A tryptophan on a β-strand, followed closely by a proline-rich loop, marked the binding site on the target, a serine/threonine protein kinase from Thermoactinomycetaceae. All structures and binding effects here were computed, not measured, and may be mistaken.

Target sequence: MNSDAIESQLRQIDFHSNPRTELVTVKWIPPVFRVIGLGTDAVVVQHPDLPDRVFKVFASDRLHKKQAEATVYKRLGNSPYFARLLGEGENYLMISYEQGPTLYECLEQGIVIPEQVIQDVEAARAYARARGLNPRDIHLKNVLLQDGRAKVIDVSEYMKPGDDGRWDYLVEGYRSYYDLIKGKKIPAWLMELVKKNYYMHGPGEISVAEFARRFLQLIGLSKRD

Starting minibinder, 63 residues: MKYYVQFSDDNKQKTEVDKEEFLQYVKSLGGKKKKDKDKIYYERTISSTGSSKRFYIVYREKK

A model of the two together, with the target as the first chain:
């Protein structure tokens, strides 16, 4: 690996964080990099010479989060449930590139999410807890389907205390209603409409049945397209 | 012929690039081709939980 050349190119990435939960604002990324994603604290890029890994490059005011995430990966070690830390620099983490659709993409594309995925994420949470971590921020966009199994990505929040209940809520929906939508394509605009309606009715109500019912009604409209 | 890259909706942040960089950006960011008057754009939206952001990589202008 020619790390001097790649590090020089990584330093050319010009971006900044924003005050709220907004994604970072990119001003410049060298054309050699493939942009994998944006977060609130970092840009994730891939160099073509290193197809098995990505670089999570942190904003200058978010380096404390880079250090926290590095600590999380070191506690997780070599696990079957999470990506691996392969290296780090001053403002970046080099992390294994995990492929596969997110669970969000599975719903969007009609890819069936097997029960084993639920079991794998539960095992991943237990694994992290056994290592003194607090698994949280686990949602549809942070879980990949890989050959019938789950891979949990983005462990950035695992140093925070407490439990946010996000995965448990999704499991409730899966166990209660997923069979009704299994294999059907749920367009992104439809998922956003359901999320908006859920937000307006408030979390904490026992309204999983109502959201599932609205989902099924909207799927009927989508099937006619 | 002039080539630009822009990483936000704010046109004040566009940067002129040469043709080789333009073609590399089209390849590396991907995105959907759009036409508006004398400009050709390649546009990609990147989303995460609760937010999304649009990349604009490429203008091609007649000059």
């Amino acid at each position: 690996m020619n790390s001097d050349a790649i590090e020089s190119q990584l330093r050319q990435i010009d971006f900044h964080s924003n005050p709220r939960t907004e994604l970072v604002t990119v001003k410049w990324i060298p054309p050699v990099f493939r942009v994998i994603g944006l977060g609130t604290d970092a840009v994730v890029v891939q160099h073509p010479d290193l197809p098995d890994r990505v670089f999570k490059v942190f904003a200058s005011d978010r380096l404390h989060k880079k250090q926290a995430e590095a600590t999380v990966y070191k506690r997780l070690g070599n696990s079957p449930y999470f990506a691996r830390l392969l290296g780090e620099g001053e403002n970046y983490l080099m992390i294994s590139y995990e492929q596969g659709p997110t669970l969000y993409e599975c719903l969007e594309q009609g890819i069936v999410i097997p029960e084993q995925v639920i079991q794998d994420v539960e095992a991943a949470r237990a694994y992290a807890r056994a290592r003194g971590l607090n698994p949280r921020d686990i949602h549809l966009k942070n879980v990949l389907l890989q050959d019938g199994r789950a891979k949990v990505i983005d462990v950035s929040e695992y140093m925070k205390p407490g439990d946010d209940g996000r995965w448990d809520y999704l499991v409730e929906g899966y166990r209660s209603y997923y069979d009704l939508i299994k294999g059907k394509k749920i367009p992104a605009w439809l998922m956003e409409l359901v999320k908006k309606n859920y937000y307006m009715h408030g979390p904490g109500e026992i309204s999983v049945a109502e959201f599932a019912r609205r989902f099924l009604q909207l799927i009927g409209l989508s099937k006619r397209d | 012929m002039k080539y630009y890259v822009q990483f936000s909706d704010d046109n004040k942040q566009k940067t002129e690039v040469d043709k080789e960089e333009f073609l590399q950006y089209v390849k590396s960011l991907g995105g959907k081709k759009k036409k508006d008057k004398d400009k050709i754009y390649y546009e990609r939206t990147i989303s995460s939980t609760g937010s999304s952001k649009r990349f604009y990589i490429v203008y091609r202008e007649k000059k």

Each variant was built on and compared with the template, the best design up to that point. All mutations were in the binder.

The first variant combined V17I, Q24H and Y25K. V17 had grazed target W28, Q24 lay against target P31, and Y25 covered target W28 through P31, hydrogen-bonding to the I29 backbone. Predicted affinity turned out far lower. No reliable pose emerged, perhaps because lysine could not replace a ring on this nonpolar patch.

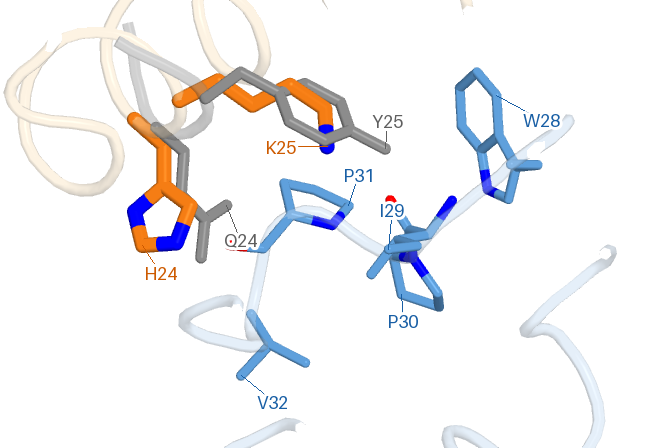
Y25K and Q24H overlaid on the template's pose near target W28 and P31, with old side chains gray, new ones orange and target residues blue. Here and below, any dashes link polar atoms that lie close in one sampled model; only those that persist from model to model count as bonds in the text.

E21S, L29F and S48N replaced a glutamate with no steady partner, a leucine against target V35 and a serine brushing target L23. They appeared to have little effect on predicted binding and were not kept. N48 settled against target L23 while F29 lost touch with V35, possibly an even trade.

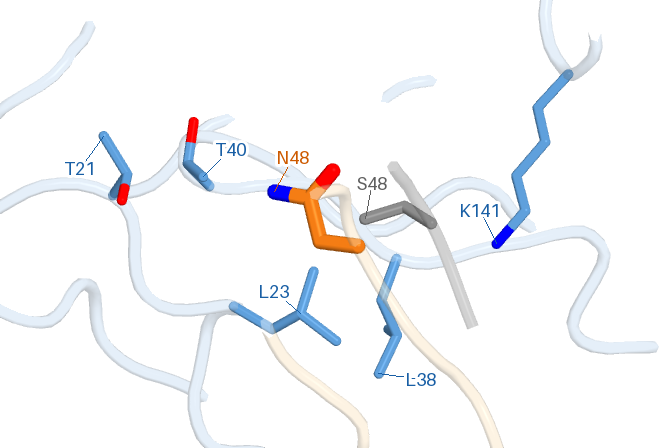
S48N near target L23, L38 and T40.

F7W, S51Q and K53E came next. F7 had rested on target V26 through I29, S51 skimmed target T21 and L23, and K53 hydrogen-bonded to target L23, V24 and T25. Applied to the template, they disfavored modelled binding. The pose was uncertain; tryptophan may have been too bulky, or the lysine's bonds missed.

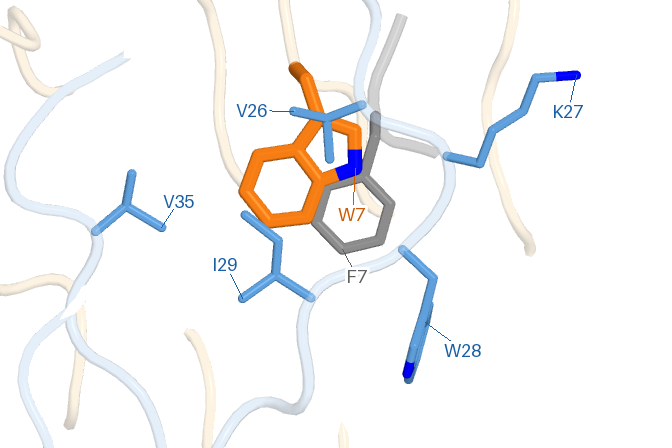
F7W beside target V26, W28 and I29.

F7E, L29F and K53R altered that same phenylalanine and lysine, plus the leucine on target V35. Expected affinity came out far lower, with no dependable pose. Since L29F had been tolerated in another combination, a carboxylate facing nonpolar side chains was the likelier cause.

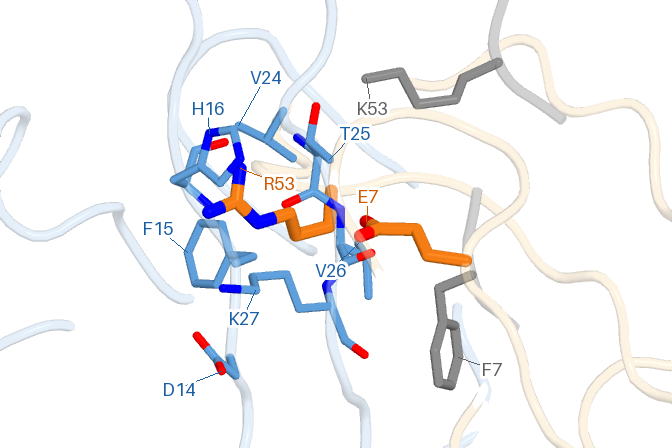
F7E and K53R overlaid on the template's pose near target V24 through K27.

F7H, R44E and I46L changed the ring on target W28, an arginine bonded to the target V35 backbone and an isoleucine against target L38. They appeared to impair predicted binding severely. The binder could not be placed with confidence; a more polar ring and the charge reversal were both plausible causes.

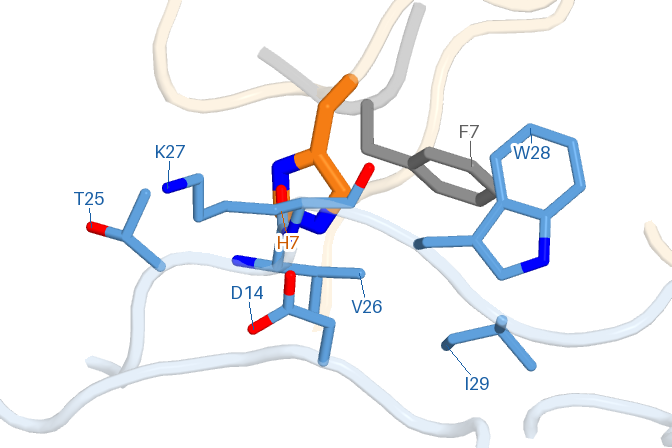
F7H overlaid on the template's pose near target V26, W28 and I29.

D18T and G50S changed loop residues without steady target contacts, and L29N changed the helix residue on target V35. Together they strongly favored modelled binding, and this variant became the template. The pose shifted, N29 hydrogen-bonded to the backbone of target F33 and V35 and lay against R34, and S50 reached target L23. An amide can satisfy exposed backbone groups as leucine cannot, which probably helped, though it was not tested alone.

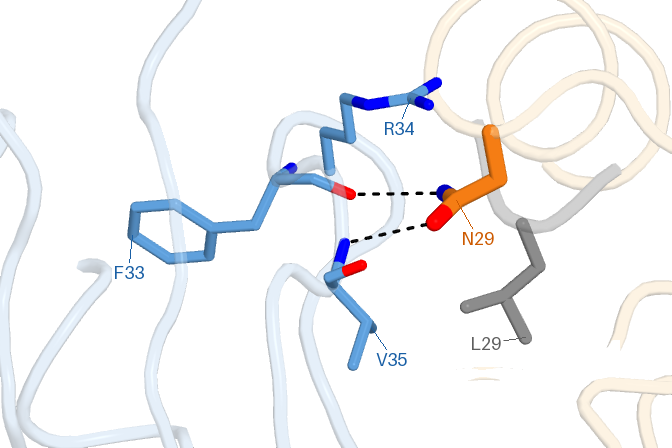
L29N beside target F33, R34 and V35.

Y25H, R44H and K53I followed. In the shifted pose, Y25 still spanned target W28 through P31, R44 bonded to target V35 near the like-charged R34, and K53 formed a salt bridge with target E108. Predicted affinity turned out lower. H25 kept only target P31, H44 had no steady partner, and I53 lay on target L23. The lost polar bonds presumably outweighed any relief from repulsion.

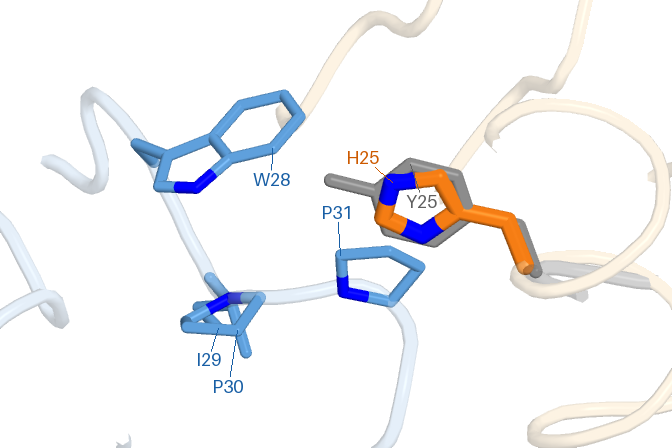
Y25H beside target W28 through P31.

F7L, Y25M and R44Y replaced both rings around target W28 and the arginine bonded to target V35. They appeared to weaken computed binding greatly. L7 retained only target V26, M25 touched target W28 and P31 without the I29 hydrogen bond, and Y44 made no lasting contact. Nonpolar character alone seemed insufficient here.

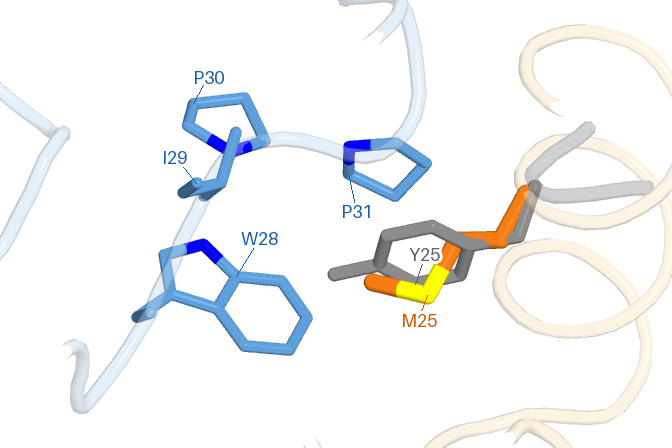
Y25M beside target W28 through P31.

F7R, S47T and R54A changed the ring on target V26 through I29, a serine paired backbone to backbone with target L38, and an arginine lying on target L23 and L38. On the template, they disfavored predicted binding. T47 added a backbone bond to target I36, but R7 only skimmed the surface and A54 lost contact, so reduced packing probably dominated.

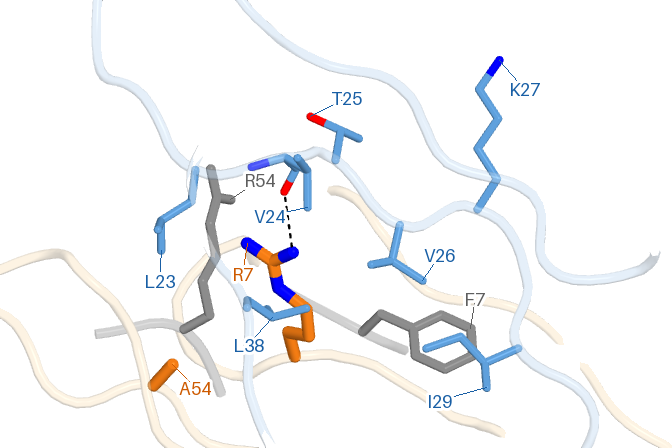
F7R and R54A near target L23, V26 and L38.

F7Y, S28T and T49F replaced that ring again, a serine bonded to the backbone of target P31 and V32, and a threonine grazing target G39, D154 and their neighbors. Modelled affinity came out higher, making this the new template. Y7 stayed on target V26, W28 and I29 and gained a hydrogen bond to the I29 backbone. T28 kept the bond to target P31 and leaned on V32, while F49 covered target G39 and D154. Adding a hydroxyl while keeping the ring likely helped, though the three mutations were not separated.

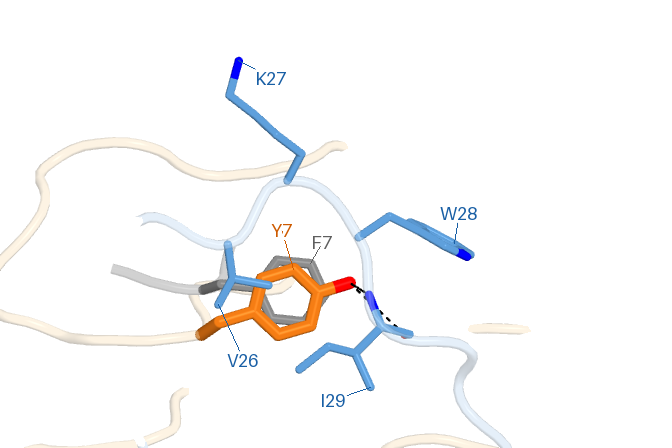
F7Y beside target V26 through I29.

Q24V, I46M and F49G altered residues resting on target P31, on V35 and L38, and on G39 and D154, respectively. They appeared to leave predicted binding about the same, and the template stayed. V24 kept target P31, M46 kept only V35, and G49 merely brushed K141. Binder S47 also lost its backbone pairing. The contacts did not explain why these losses cost so little.

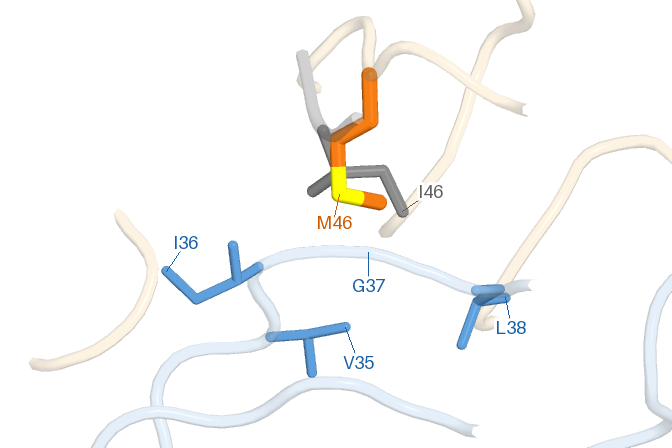
I46M beside target V35 through L38.

N11G, N29L and S47I replaced an asparagine grazing target T25, the asparagine bonded to target F33 and V35, and the serine paired with target I36 and L38. They strongly disfavored computed binding, leaving no credible pose. Restoring leucine removed the amide's hydrogen-bonding ability, the most likely explanation.

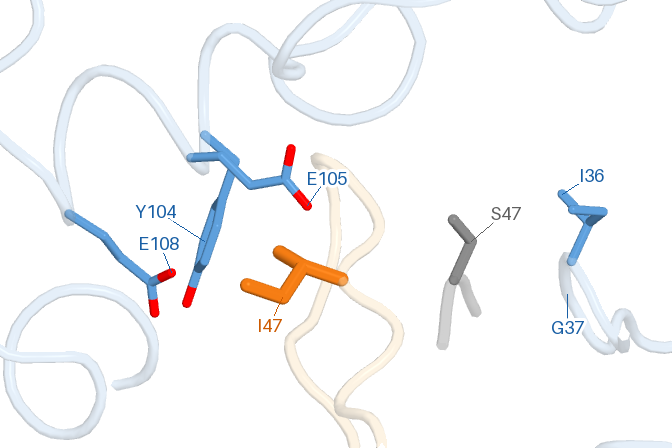
S47I overlaid on the template's pose near target I36, G37 and E105.

E21M, Q24V and Y25N changed three helix residues touching target P31; E21 also lay on target W28, and Y25 bonded to the target I29 backbone. Expected affinity turned out lower. M21 and V24 preserved their predecessors' contacts, whereas N25 hardly reached target W28 and P31, pointing to the missing tyrosine.

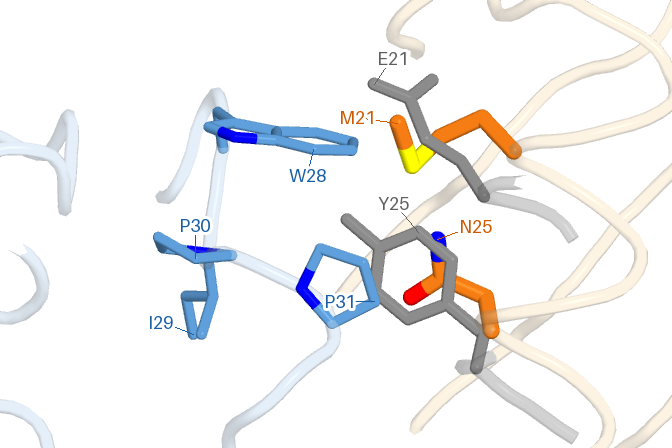
Y25N and E21M beside target W28 through P31.

Q24R, T28D and S48Q replaced residues on target P31, on P31 and V32, and on L23, respectively. They appeared to impair modelled binding badly. R24 stayed on target P31, D28 lost the hydrogen bond there, and Q48 instead bonded to the target E98 backbone and touched I153. Aspartate cannot normally donate to a backbone carbonyl, which may have loosened the helix's hold.

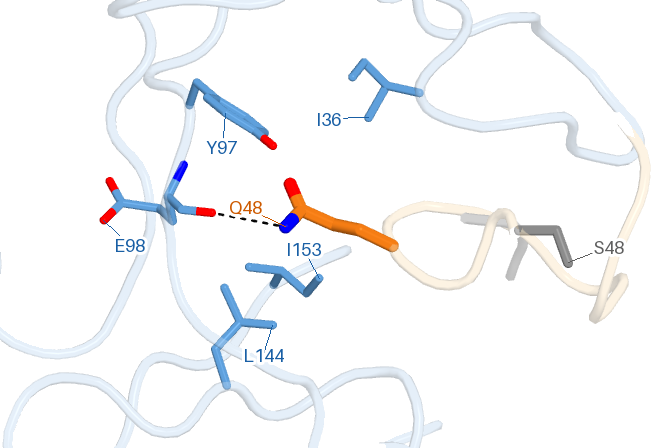
S48Q near target E98 and I153, with the old binder overlaid on the new pose.

S8T, I46L and S47T changed a serine grazing target L38, the isoleucine on target V35 and L38, and the serine paired with target I36 and L38. They were roughly neutral for predicted binding and were not adopted. T8 and L46 made the same contacts as before, while T47 swapped backbone pairing for a hydrogen bond to target E105, perhaps in compensation.

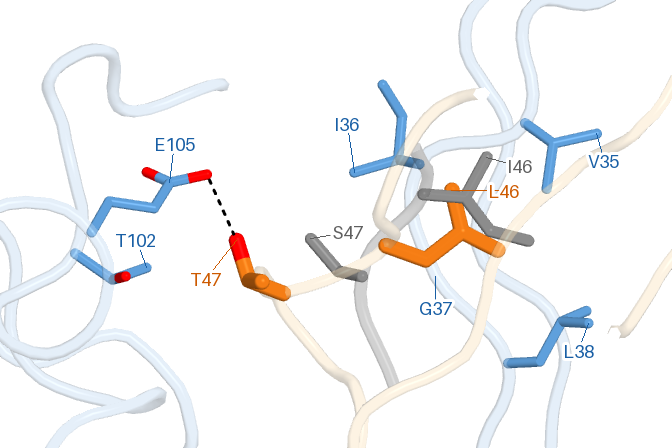
I46L and S47T near target V35, L38 and E105.

Y7E, E21W and Q24L replaced the tyrosine on target V26, W28 and I29, the glutamate on target W28 and P31, and the glutamine on target P31. Computed affinity came out far lower, and no trustworthy pose was found. As with F7E, a charge in place of the ring probably suited this patch poorly.

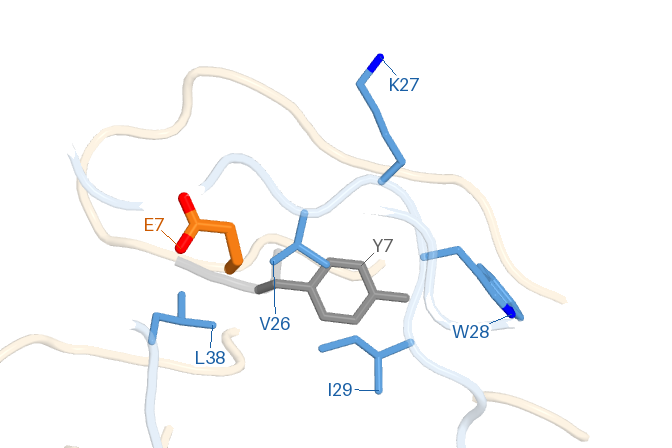
Y7E overlaid on the template's pose near target V26, W28 and I29.

Y7L, E21F and Q24F changed the same three residues around target W28 and P31. They appeared to reduce predicted binding sharply, again without a settled pose. Leucine lacked the ring and hydroxyl, and the new helix rings may have crowded the site.

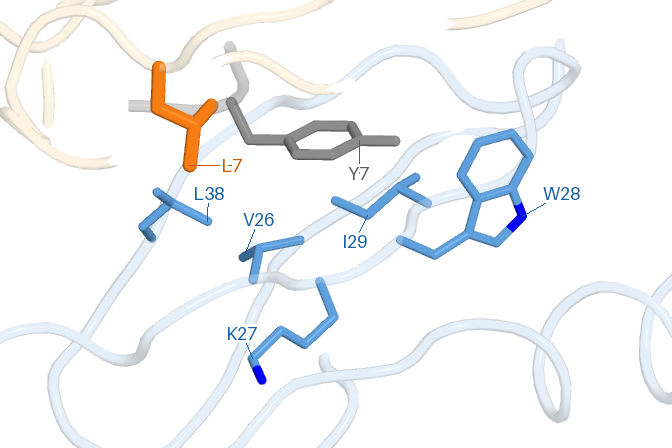
Y7L overlaid on the template's pose near target V26, W28 and I29.

The best design was therefore the tenth variant, carrying F7Y, D18T, S28T, L29N, T49F and G50S. It had a confidently modelled interface and was predicted to bind far better than the start.

Final sequence: MKYYVQYSDDNKQKTEVTKEEFLQYVKTNGGKKKKDKDKIYYERTISSFSSSKRFYIVYREKK

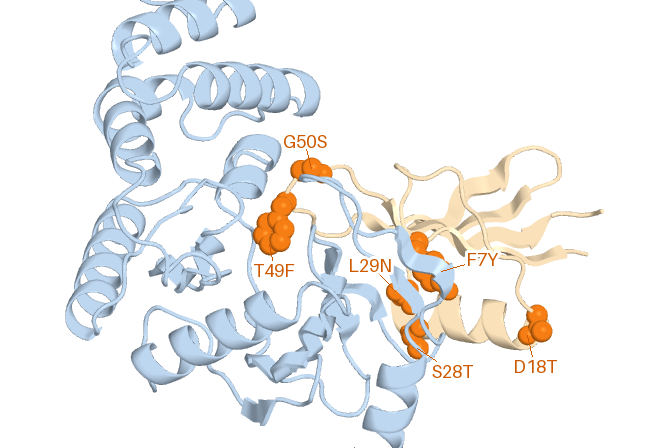
The final complex, with the target pale blue, the binder pale orange and side chains that differ from the start as orange spheres.

Overall, the predictions favored covering target V26, W28, I29 and P31 with nonpolar surface while hydrogen-bonding to the exposed backbone from I29 to V35. In the binder, that meant tyrosine or phenylalanine at position 7, tyrosine at 25, a small hydroxyl side chain at 28 and asparagine at 29. R44 also seemed worth keeping, despite nearby target R34. Binder position 46 accepted other nonpolar residues, 24 accepted valine, and 49 did not seem to need its ring. Since mutations always came in groups, these assignments remained inferences. The changes to avoid were charged or aliphatic residues at 7, loss of the tyrosine at 25, aspartate at 28 and a return to leucine at 29.